The target was a glycosyltransferase family 4 protein from Escherichia coli.

Target sequence: MVAKKFNNINGEIKFVFIGRLHSQKGVDRALKYIHLFKKQHEEIRFDIYGPDEGELNNIINKVNKLGLQDKVVYKGVVDNNKVNDILTQYDFYLQFSHFEGMAMSVVDAMQVGVIPIVNNVGEIPNYVKNNINGIILDDKKLGDENYLNLNISCLLNIIKNDGGYFLYNIA

Starting binder sequence: MRKKKLLPLSKEDEEKLKLYKKILQDLYEIKEYYKEKKEKGEGKNSKKYSKIIDEIQKVKNFVHDLFFKVAALQHQ

A model of the two together, with the target as the first chain:
Amino acid sequence: MVAKKFNNINGEIKFVFIGRLHSQKGVDRALKYIHLFKKQHEEIRFDIYGPDEGELNNIINKVNKLGLQDKVVYKGVVDNNKVNDILTQYDFYLQFSHFEGMAMSVVDAMQVGVIPIVNNVGEIPNYVKNNINGIILDDKKLGDENYLNLNISCLLNIIKNDGGYFLYNIA
Amino acid sequence: MRKKKLLPLSKEDEEKLKLYKKILQDLYEIKEYYKEKKEKGEGKNSKKYSKIIDEIQKVKNFVHDLFFKVAALQHQ
């Protein structure tokens, strides 16, 4: 098993998404998650990388509507050969796609020890087992704020009470 | 805070990661090919295609395990 330790359990929690900014990737759903997360833990950052494929303006508008301008940053396009180096700077990889095939971006994050926070679409349930090597949410419940808030509360308890260790099994 | 500490992989292990990722991608494509055949057949040969899909998934699971065992060498 590989353990992730958070060096500052009361400090900034860093989230990332890397991918095409297309509605299929559900970045708007990730922004709602970040909004709810901020209400339970103020010190967060969510950085978004990737080429705009029609969703960037919607993302910017939602950031403004939710009051997340100081927490969410669009970082632009990155070279594929730098993705792993960028990923290592973050604690969580956040992706709530409406549908997926292989979802290799999730595999890439897991490879370098970034903990995925994802939904159960496509091949993702073959890679991510909840509370073992990541957080996998029920896609049908992503509109339920009580569901999301409970999951966020549980995650924060793991981070704060277990010395910041998050175990994941490479299997 | 500085960059996360990843232990360096040997060149051989780095090549294994690239190889296993490529194999996983190809197996996914082959699995999708047979899923499409099963859907287009409207029940004809459905059990045959289901068996092929299941066997592909078993191989994918095995390669997935190989990939992450090597990836785990980076973390300590």

All structures and binding effects were predicted by computation, and none was measured experimentally.

The first step put proline in place of Phe68, a residue of the binder's second helix that lay against Val107, Met110 and Ile170 of the target. In this variant, predicted recognition of the target was poorer, and the starting design remained the template for further edits. No reliable binding arrangement emerged. Proline removed a large nonpolar side chain and, lacking a backbone amide hydrogen, probably also disturbed the helix.

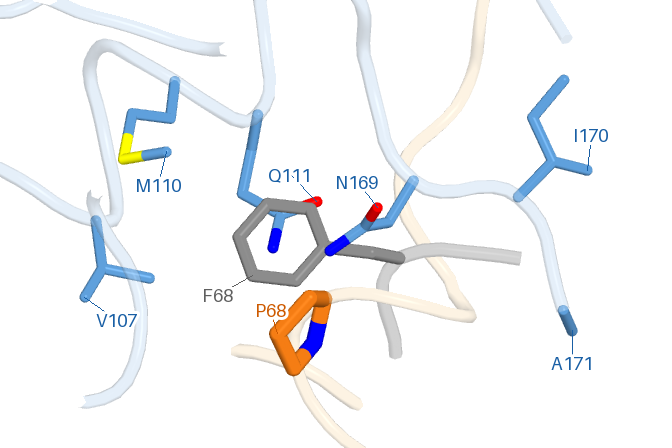
Proline in place of Phe68 near target Val107, Met110 and Ile170, with the old side chain in gray, the new one in orange and target residues in blue. Only one of the repeated predictions is pictured each time, with dashes for its possible hydrogen bonds; the text counts only contacts that most of the models share.

The next edit was arginine in place of Lys4, which sat in the binder's N-terminal loop, close to the like charge of the target's own Lys4. The binder carrying it was predicted to outperform the template in binding the target, and took over that role. Arg4 only grazed target Thr88 and Tyr168. Its more widely spread charge may have been easier to accommodate, but such light contacts did not clearly explain the gain.

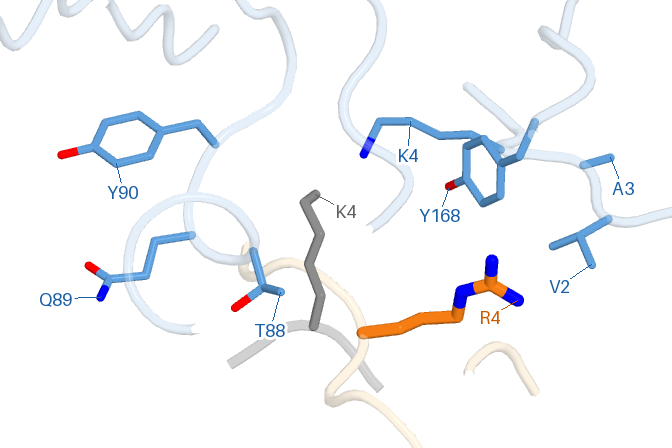
Arginine in place of binder Lys4, with target Lys4, Thr88, Tyr90 and Tyr168.

Leucine was then tried in place of His75. This residue, at the end of the second helix, touched target Val2, Val112 and Tyr168 and formed a hydrogen bond with the backbone of Gln111. With this edit, the modelled interaction was reinforced, and the variant became the template. Leu75 gave up the hydrogen bond but kept the other contacts and added target Gly113. A nonpolar side chain apparently suited these largely hydrophobic neighbours well enough to outweigh the lost bond.

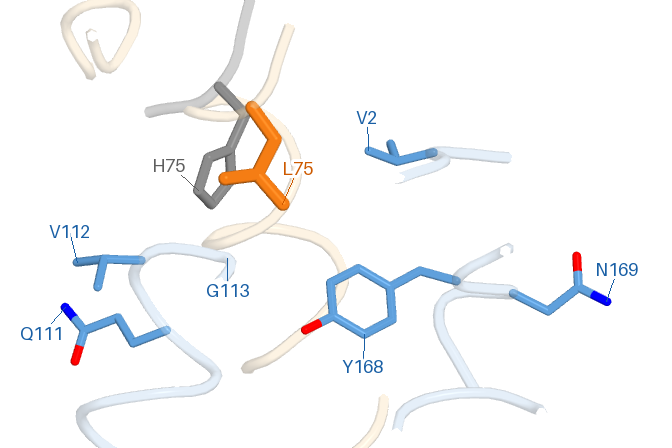
Leucine in place of His75, with target Val2, Val112, Gly113 and Tyr168.

Another step placed methionine in place of Phe67, whose ring rested on target Val107 and Gln111 from the second helix. When introduced into the binder, it severely impaired predicted binding and was not kept. Met67 made only glancing contact with the same residues. Binder Phe68 gained contacts with target Val107, Gln111 and Ile170, while binder Leu17 lost its contact with Gln111. A slender, flexible chain evidently did not replace the broad face of the ring, despite also being hydrophobic.

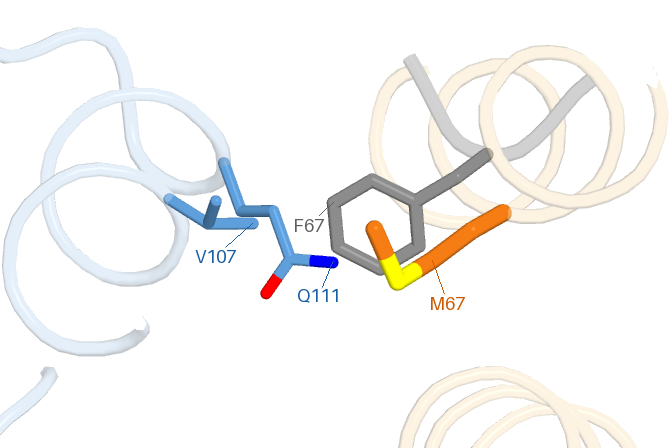
Methionine in place of Phe67, with target Val107 and Gln111.

In the first helix, leucine was tested in place of Lys21, which lay along target Met104, formed a salt bridge with Asp108 and was hydrogen-bonded to Gln111. Of the template and this variant, the better predicted binder was by far the template. The variant could not be placed on the target with confidence. Leucine offered nonpolar surface but neither a charge nor a hydrogen-bond donor, suggesting that the amino group of lysine was central to this contact.

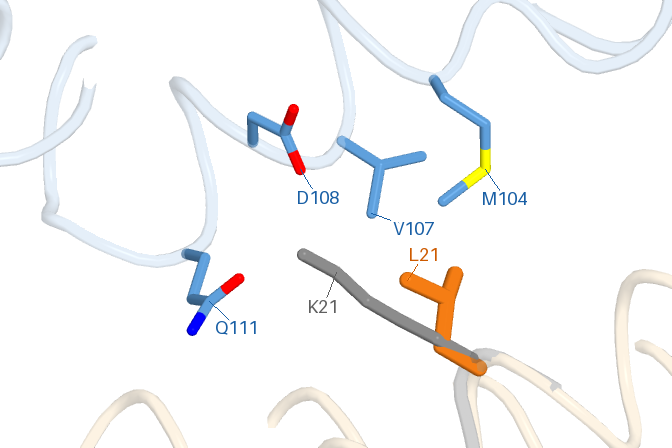
Leucine in place of Lys21, with the variant laid onto the earlier design's pose beside target Met104, Asp108 and Gln111.

The following edit was glutamate in place of Asp65, a second-helix residue that just brushed target Ile170. Against the target, this variant was predicted to perform about on par with the template, which was retained. Glu65 made no lasting contact with the target. The position seemed to lie at the rim of the interface, where lengthening an acidic side chain mattered little.

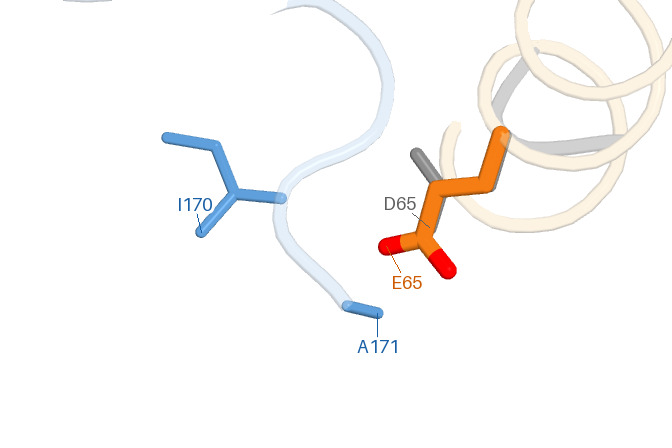
Glutamate in place of Asp65, with target Ile170 and Ala171.

Phenylalanine was next introduced in place of neighbouring His64, which leaned on target Tyr127. In the Phe64 variant, computed recognition of the target was better, and the edit was carried forward. The new ring kept Tyr127 and also reached target Met102. Elsewhere, binder Lys21 gained contact with target Val107, and binder Leu75 lost contact with target Val112. The larger, less polar ring probably fitted better between an aromatic and a sulfur-containing side chain, both favorable partners for phenylalanine.

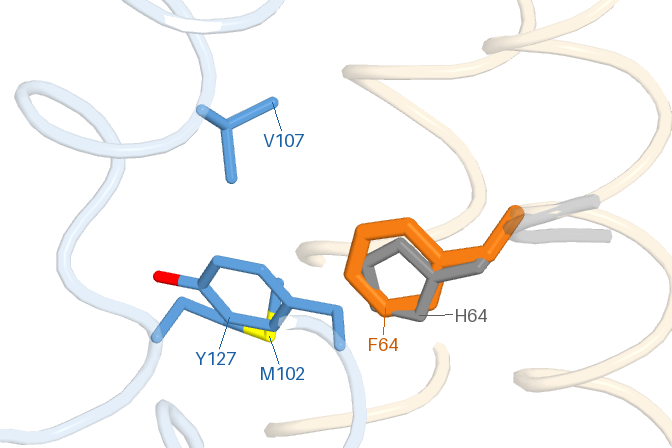
Phenylalanine in place of His64, with target Met102, Val107 and Tyr127.

In the N-terminal loop, phenylalanine was tried in place of Leu6, which nestled against target Thr88 and Val112. The binder carrying this edit was expected to underperform the template in binding the target and was set aside. Phe6 still touched Val112 but no longer met Thr88. The flat, rigid ring may have been unable to follow a surface that an aliphatic chain could cover.

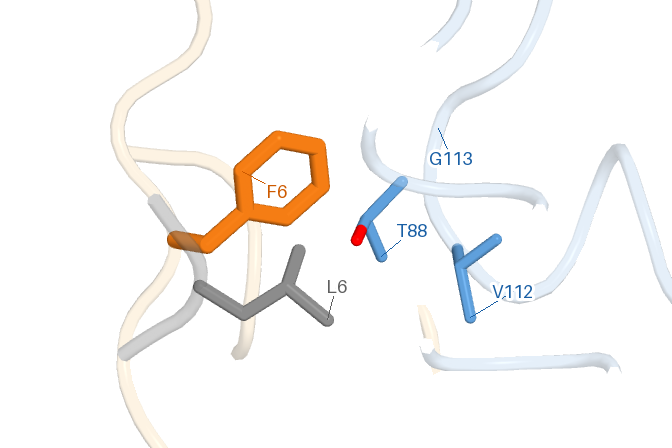
Phenylalanine in place of Leu6, with target Thr88, Val112 and Gly113.

The next step put phenylalanine in place of Tyr28, a first-helix residue lying over target Gly101, Met102 and Glu123. The predicted interaction was essentially undisturbed by the edit, and the template stayed as it was. Phe28 covered the same residues, while binder Arg4 gained a hydrogen bond to the backbone of target Gly113. The tyrosine hydroxyl therefore appeared dispensable, with the ring supplying the useful contact.

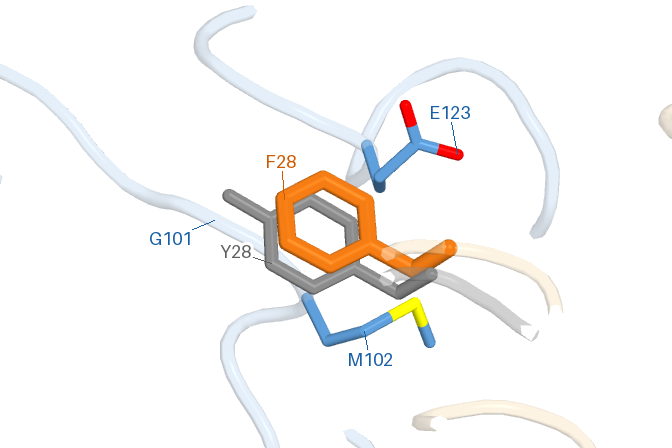
Phenylalanine in place of Tyr28, with target Gly101, Met102 and Glu123.

Isoleucine was then tested in place of Ala71, which faced target Gln111 from the second helix. Once introduced, it impaired modelled binding and was discarded. Ile71 still touched Gln111, but binder Leu6 lost target Thr88 and binder Leu75 lost target Gly113. The bulkier, branched side chain found no new partner and may have propped the two proteins apart where they had fitted closely.

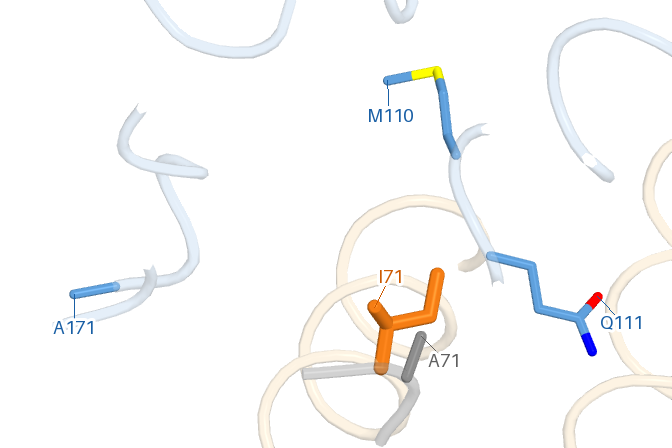
Isoleucine in place of Ala71, with target Met110, Gln111 and Ala171.

A further edit was methionine in place of Leu6, the loop residue in contact with target Thr88 and Val112. Neither the template nor the variant was clearly the better predicted binder, so the template was kept. Met6 preserved both contacts. Unlike the phenylalanine tried earlier, this pliable chain of roughly leucine's size could presumably adapt to the same patch.

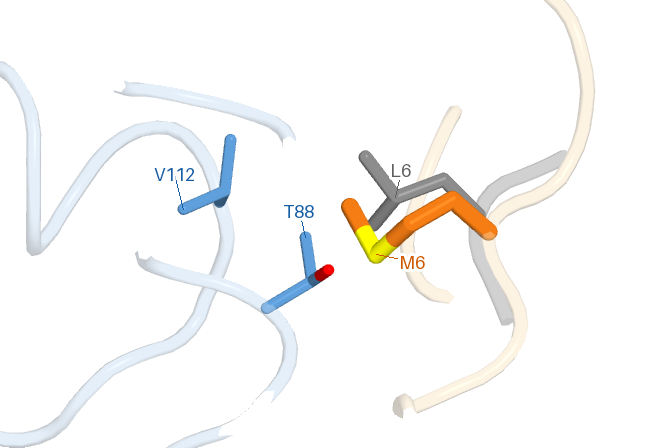
Methionine in place of Leu6, with target Thr88 and Val112.

In the same loop, glutamine was tried in place of Arg2, whose positive charge lay near that of target Lys14. This variant was computed to perform about as well against the target as the template and was not adopted. Gln2 lightly touched target Asn7, and binder Gln57 gained a contact with target Asn126. Removing the like-charge pairing brought no evident benefit, perhaps because water already screened the repulsion at this end of the chain.

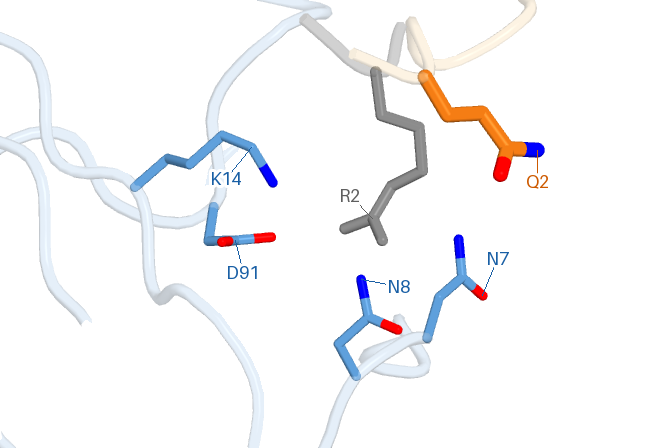
Glutamine in place of Arg2, with target Asn7, Asn8 and Lys14.

The following step put glutamate in place of Lys21, which by then touched target Met104 and Val107 alongside its salt bridge to Asp108 and hydrogen bond to Gln111. In the Glu21 variant, predicted recognition was much poorer, and lysine was retained. No dependable model of the complex was obtained. Reversing the charge would have removed the salt bridge, as leucine did, and also set one carboxylate against another at target Asp108.

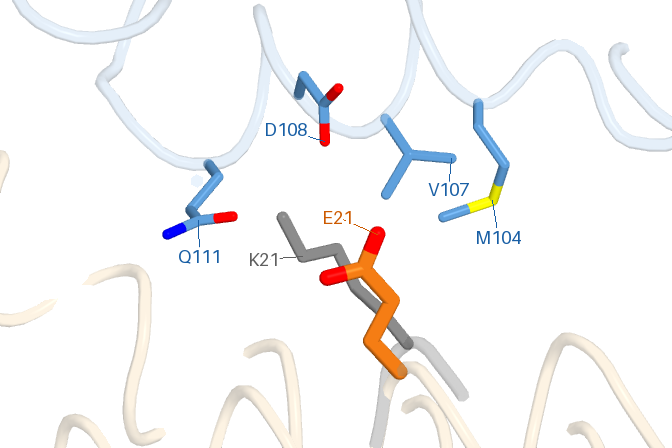
Glutamate in place of Lys21, with the variant laid onto the earlier design's pose beside target Met104, Val107, Asp108 and Gln111.

Aspartate was also tested in place of Lys21, facing the same target Met104, Val107, Asp108 and Gln111. The binder carrying it was predicted to fall far short of the template and was dropped. Its position on the target was again uncertain. Aspartate was both acidic and too short to reproduce the reach of lysine. The shared result of leucine, glutamate and aspartate pointed to a need for a positive, hydrogen-bond-donating group here.

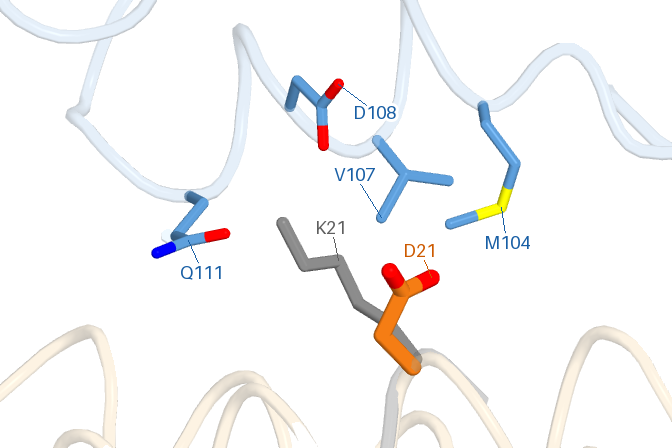
Aspartate in place of Lys21, with the variant laid onto the earlier design's pose beside target Met104, Val107, Asp108 and Gln111.

Glycine was then introduced in place of Leu6, removing the side chain that met target Thr88 and Val112. The modelled interaction was undermined by this edit, leaving the template unchanged. Gly6 held no steady contact, the binder shifted on the target, and binder Leu75 lost target Val2. Together with the phenylalanine and methionine results, this suggested that a medium-sized, adaptable nonpolar side chain helped to anchor the loop.

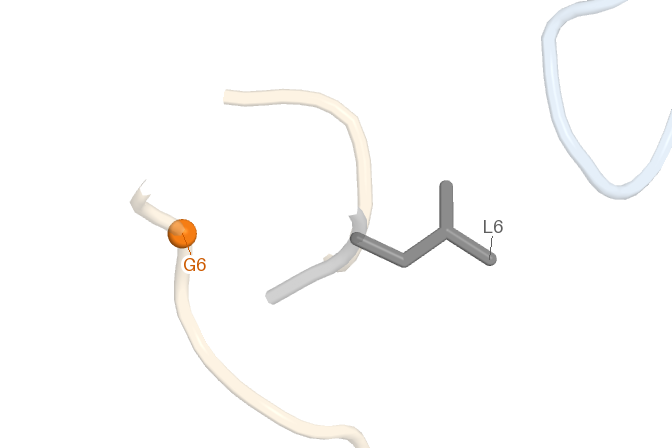
Glycine in place of Leu6, with the old binder laid onto the new pose and no target residue near enough to be drawn.

Another edit was tyrosine in place of Leu17, a first-helix residue resting against target Gln111. When introduced into the binder, it greatly impaired predicted binding and was not carried forward. The variant had no well-defined placement on the target, so its contacts offered no explanation. Crowding was a plausible cause, since binder Lys21, Phe67 and Ala71 also converged on Gln111 and may have left little room for a long ring.

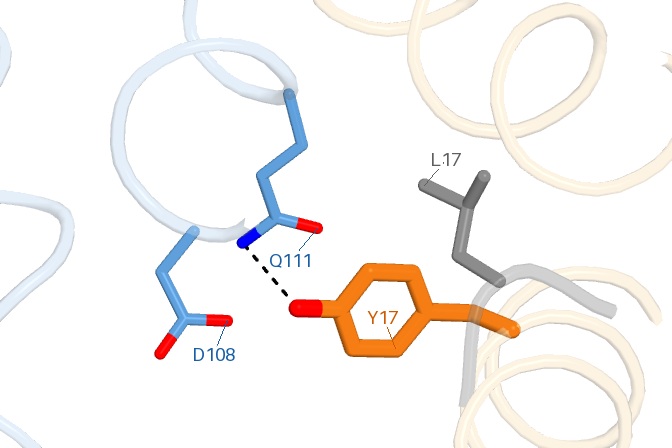
Tyrosine in place of Leu17, with target Asp108 and Gln111.

Lysine was next tried in place of Arg2, the loop residue near the like charge of target Lys14. Between the template and this variant, the predictions showed no clear preference, and arginine stayed. Lys2 only skimmed target Thr88. Since keeping the charge and removing it had given similar results, this position probably contributed little to the interface.

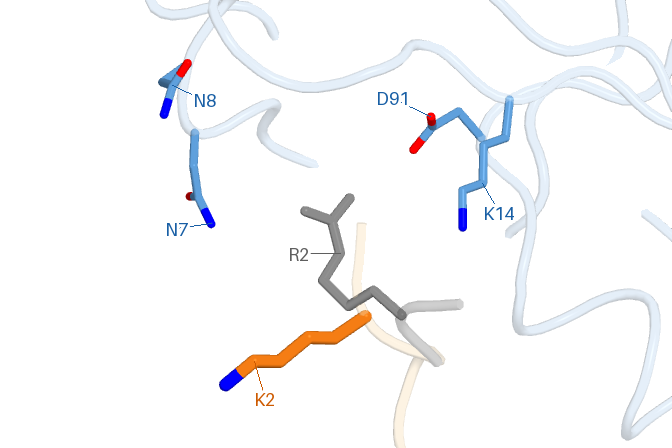
Lysine in place of Arg2, with target Asn7, Lys14 and Asp91.

Valine was tested in place of Tyr28, whose ring covered target Gly101, Met102 and Glu123. Against the target, the variant was predicted to perform worse than the template and was not kept. Val28 retained Met102 and Glu123 but lost Gly101. New contacts from binder Arg4, Gln25 and Phe68 to target Gly113, Met104 and Ile170, respectively, did not compensate. As phenylalanine had been tolerated, the reach and flat surface of a ring seemed to matter, although valine's weaker preference for helices may have contributed.

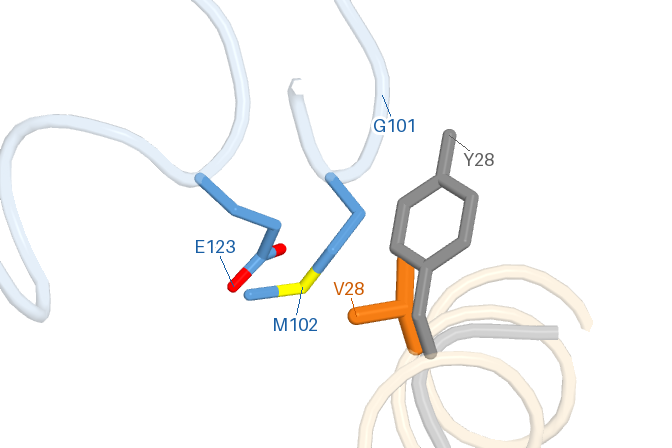
Valine in place of Tyr28, with target Gly101, Met102 and Glu123.

The best design overall carried arginine in place of Lys4, leucine in place of His75 and phenylalanine in place of His64. It was predicted to bind far better than the starting design, and its interface was modelled with confidence. In that complex, binder Arg4 lay against target Lys4 and Thr88 and formed hydrogen bonds with the backbone of Thr88 and Tyr90, although the like-charge pairing with Lys4 persisted.

Final binder sequence: MRKRKLLPLSKEDEEKLKLYKKILQDLYEIKEYYKEKKEKGEGKNSKKYSKIIDEIQKVKNFVFDLFFKVAALQLQ

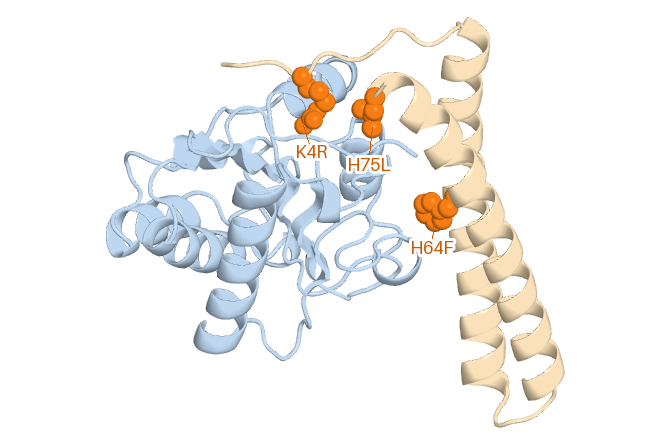
The whole final complex, with the target in pale blue, the binder in pale orange and the side chains that differ from the start as orange spheres.

Taken together, the predictions favored a binder fitted closely around target Val107, Asp108 and Gln111. They called for lysine at binder position 21 to pair with Asp108, a phenylalanine ring at 67, leucine at 17 and a small residue at 71, with Phe68 kept beside target Met110. Around this centre, they favored aromatic rings at 28 and 64 over target Gly101, Met102 and Tyr127, leucine at 75 beside target Val2 and Gly113, leucine or methionine at 6 against target Thr88 and Val112, and arginine at 4. Binder Lys31 and Lys60 formed salt bridges with target Glu123, but their importance was untested, while positions 2 and 65 tolerated the edits tried. The predictions argued most strongly against losing the positive charge at 21, giving up the ring at 67 or putting tyrosine at 17. They also disfavored proline at 68, added bulk at 71, a short side chain at 28, and either a ring or glycine at 6.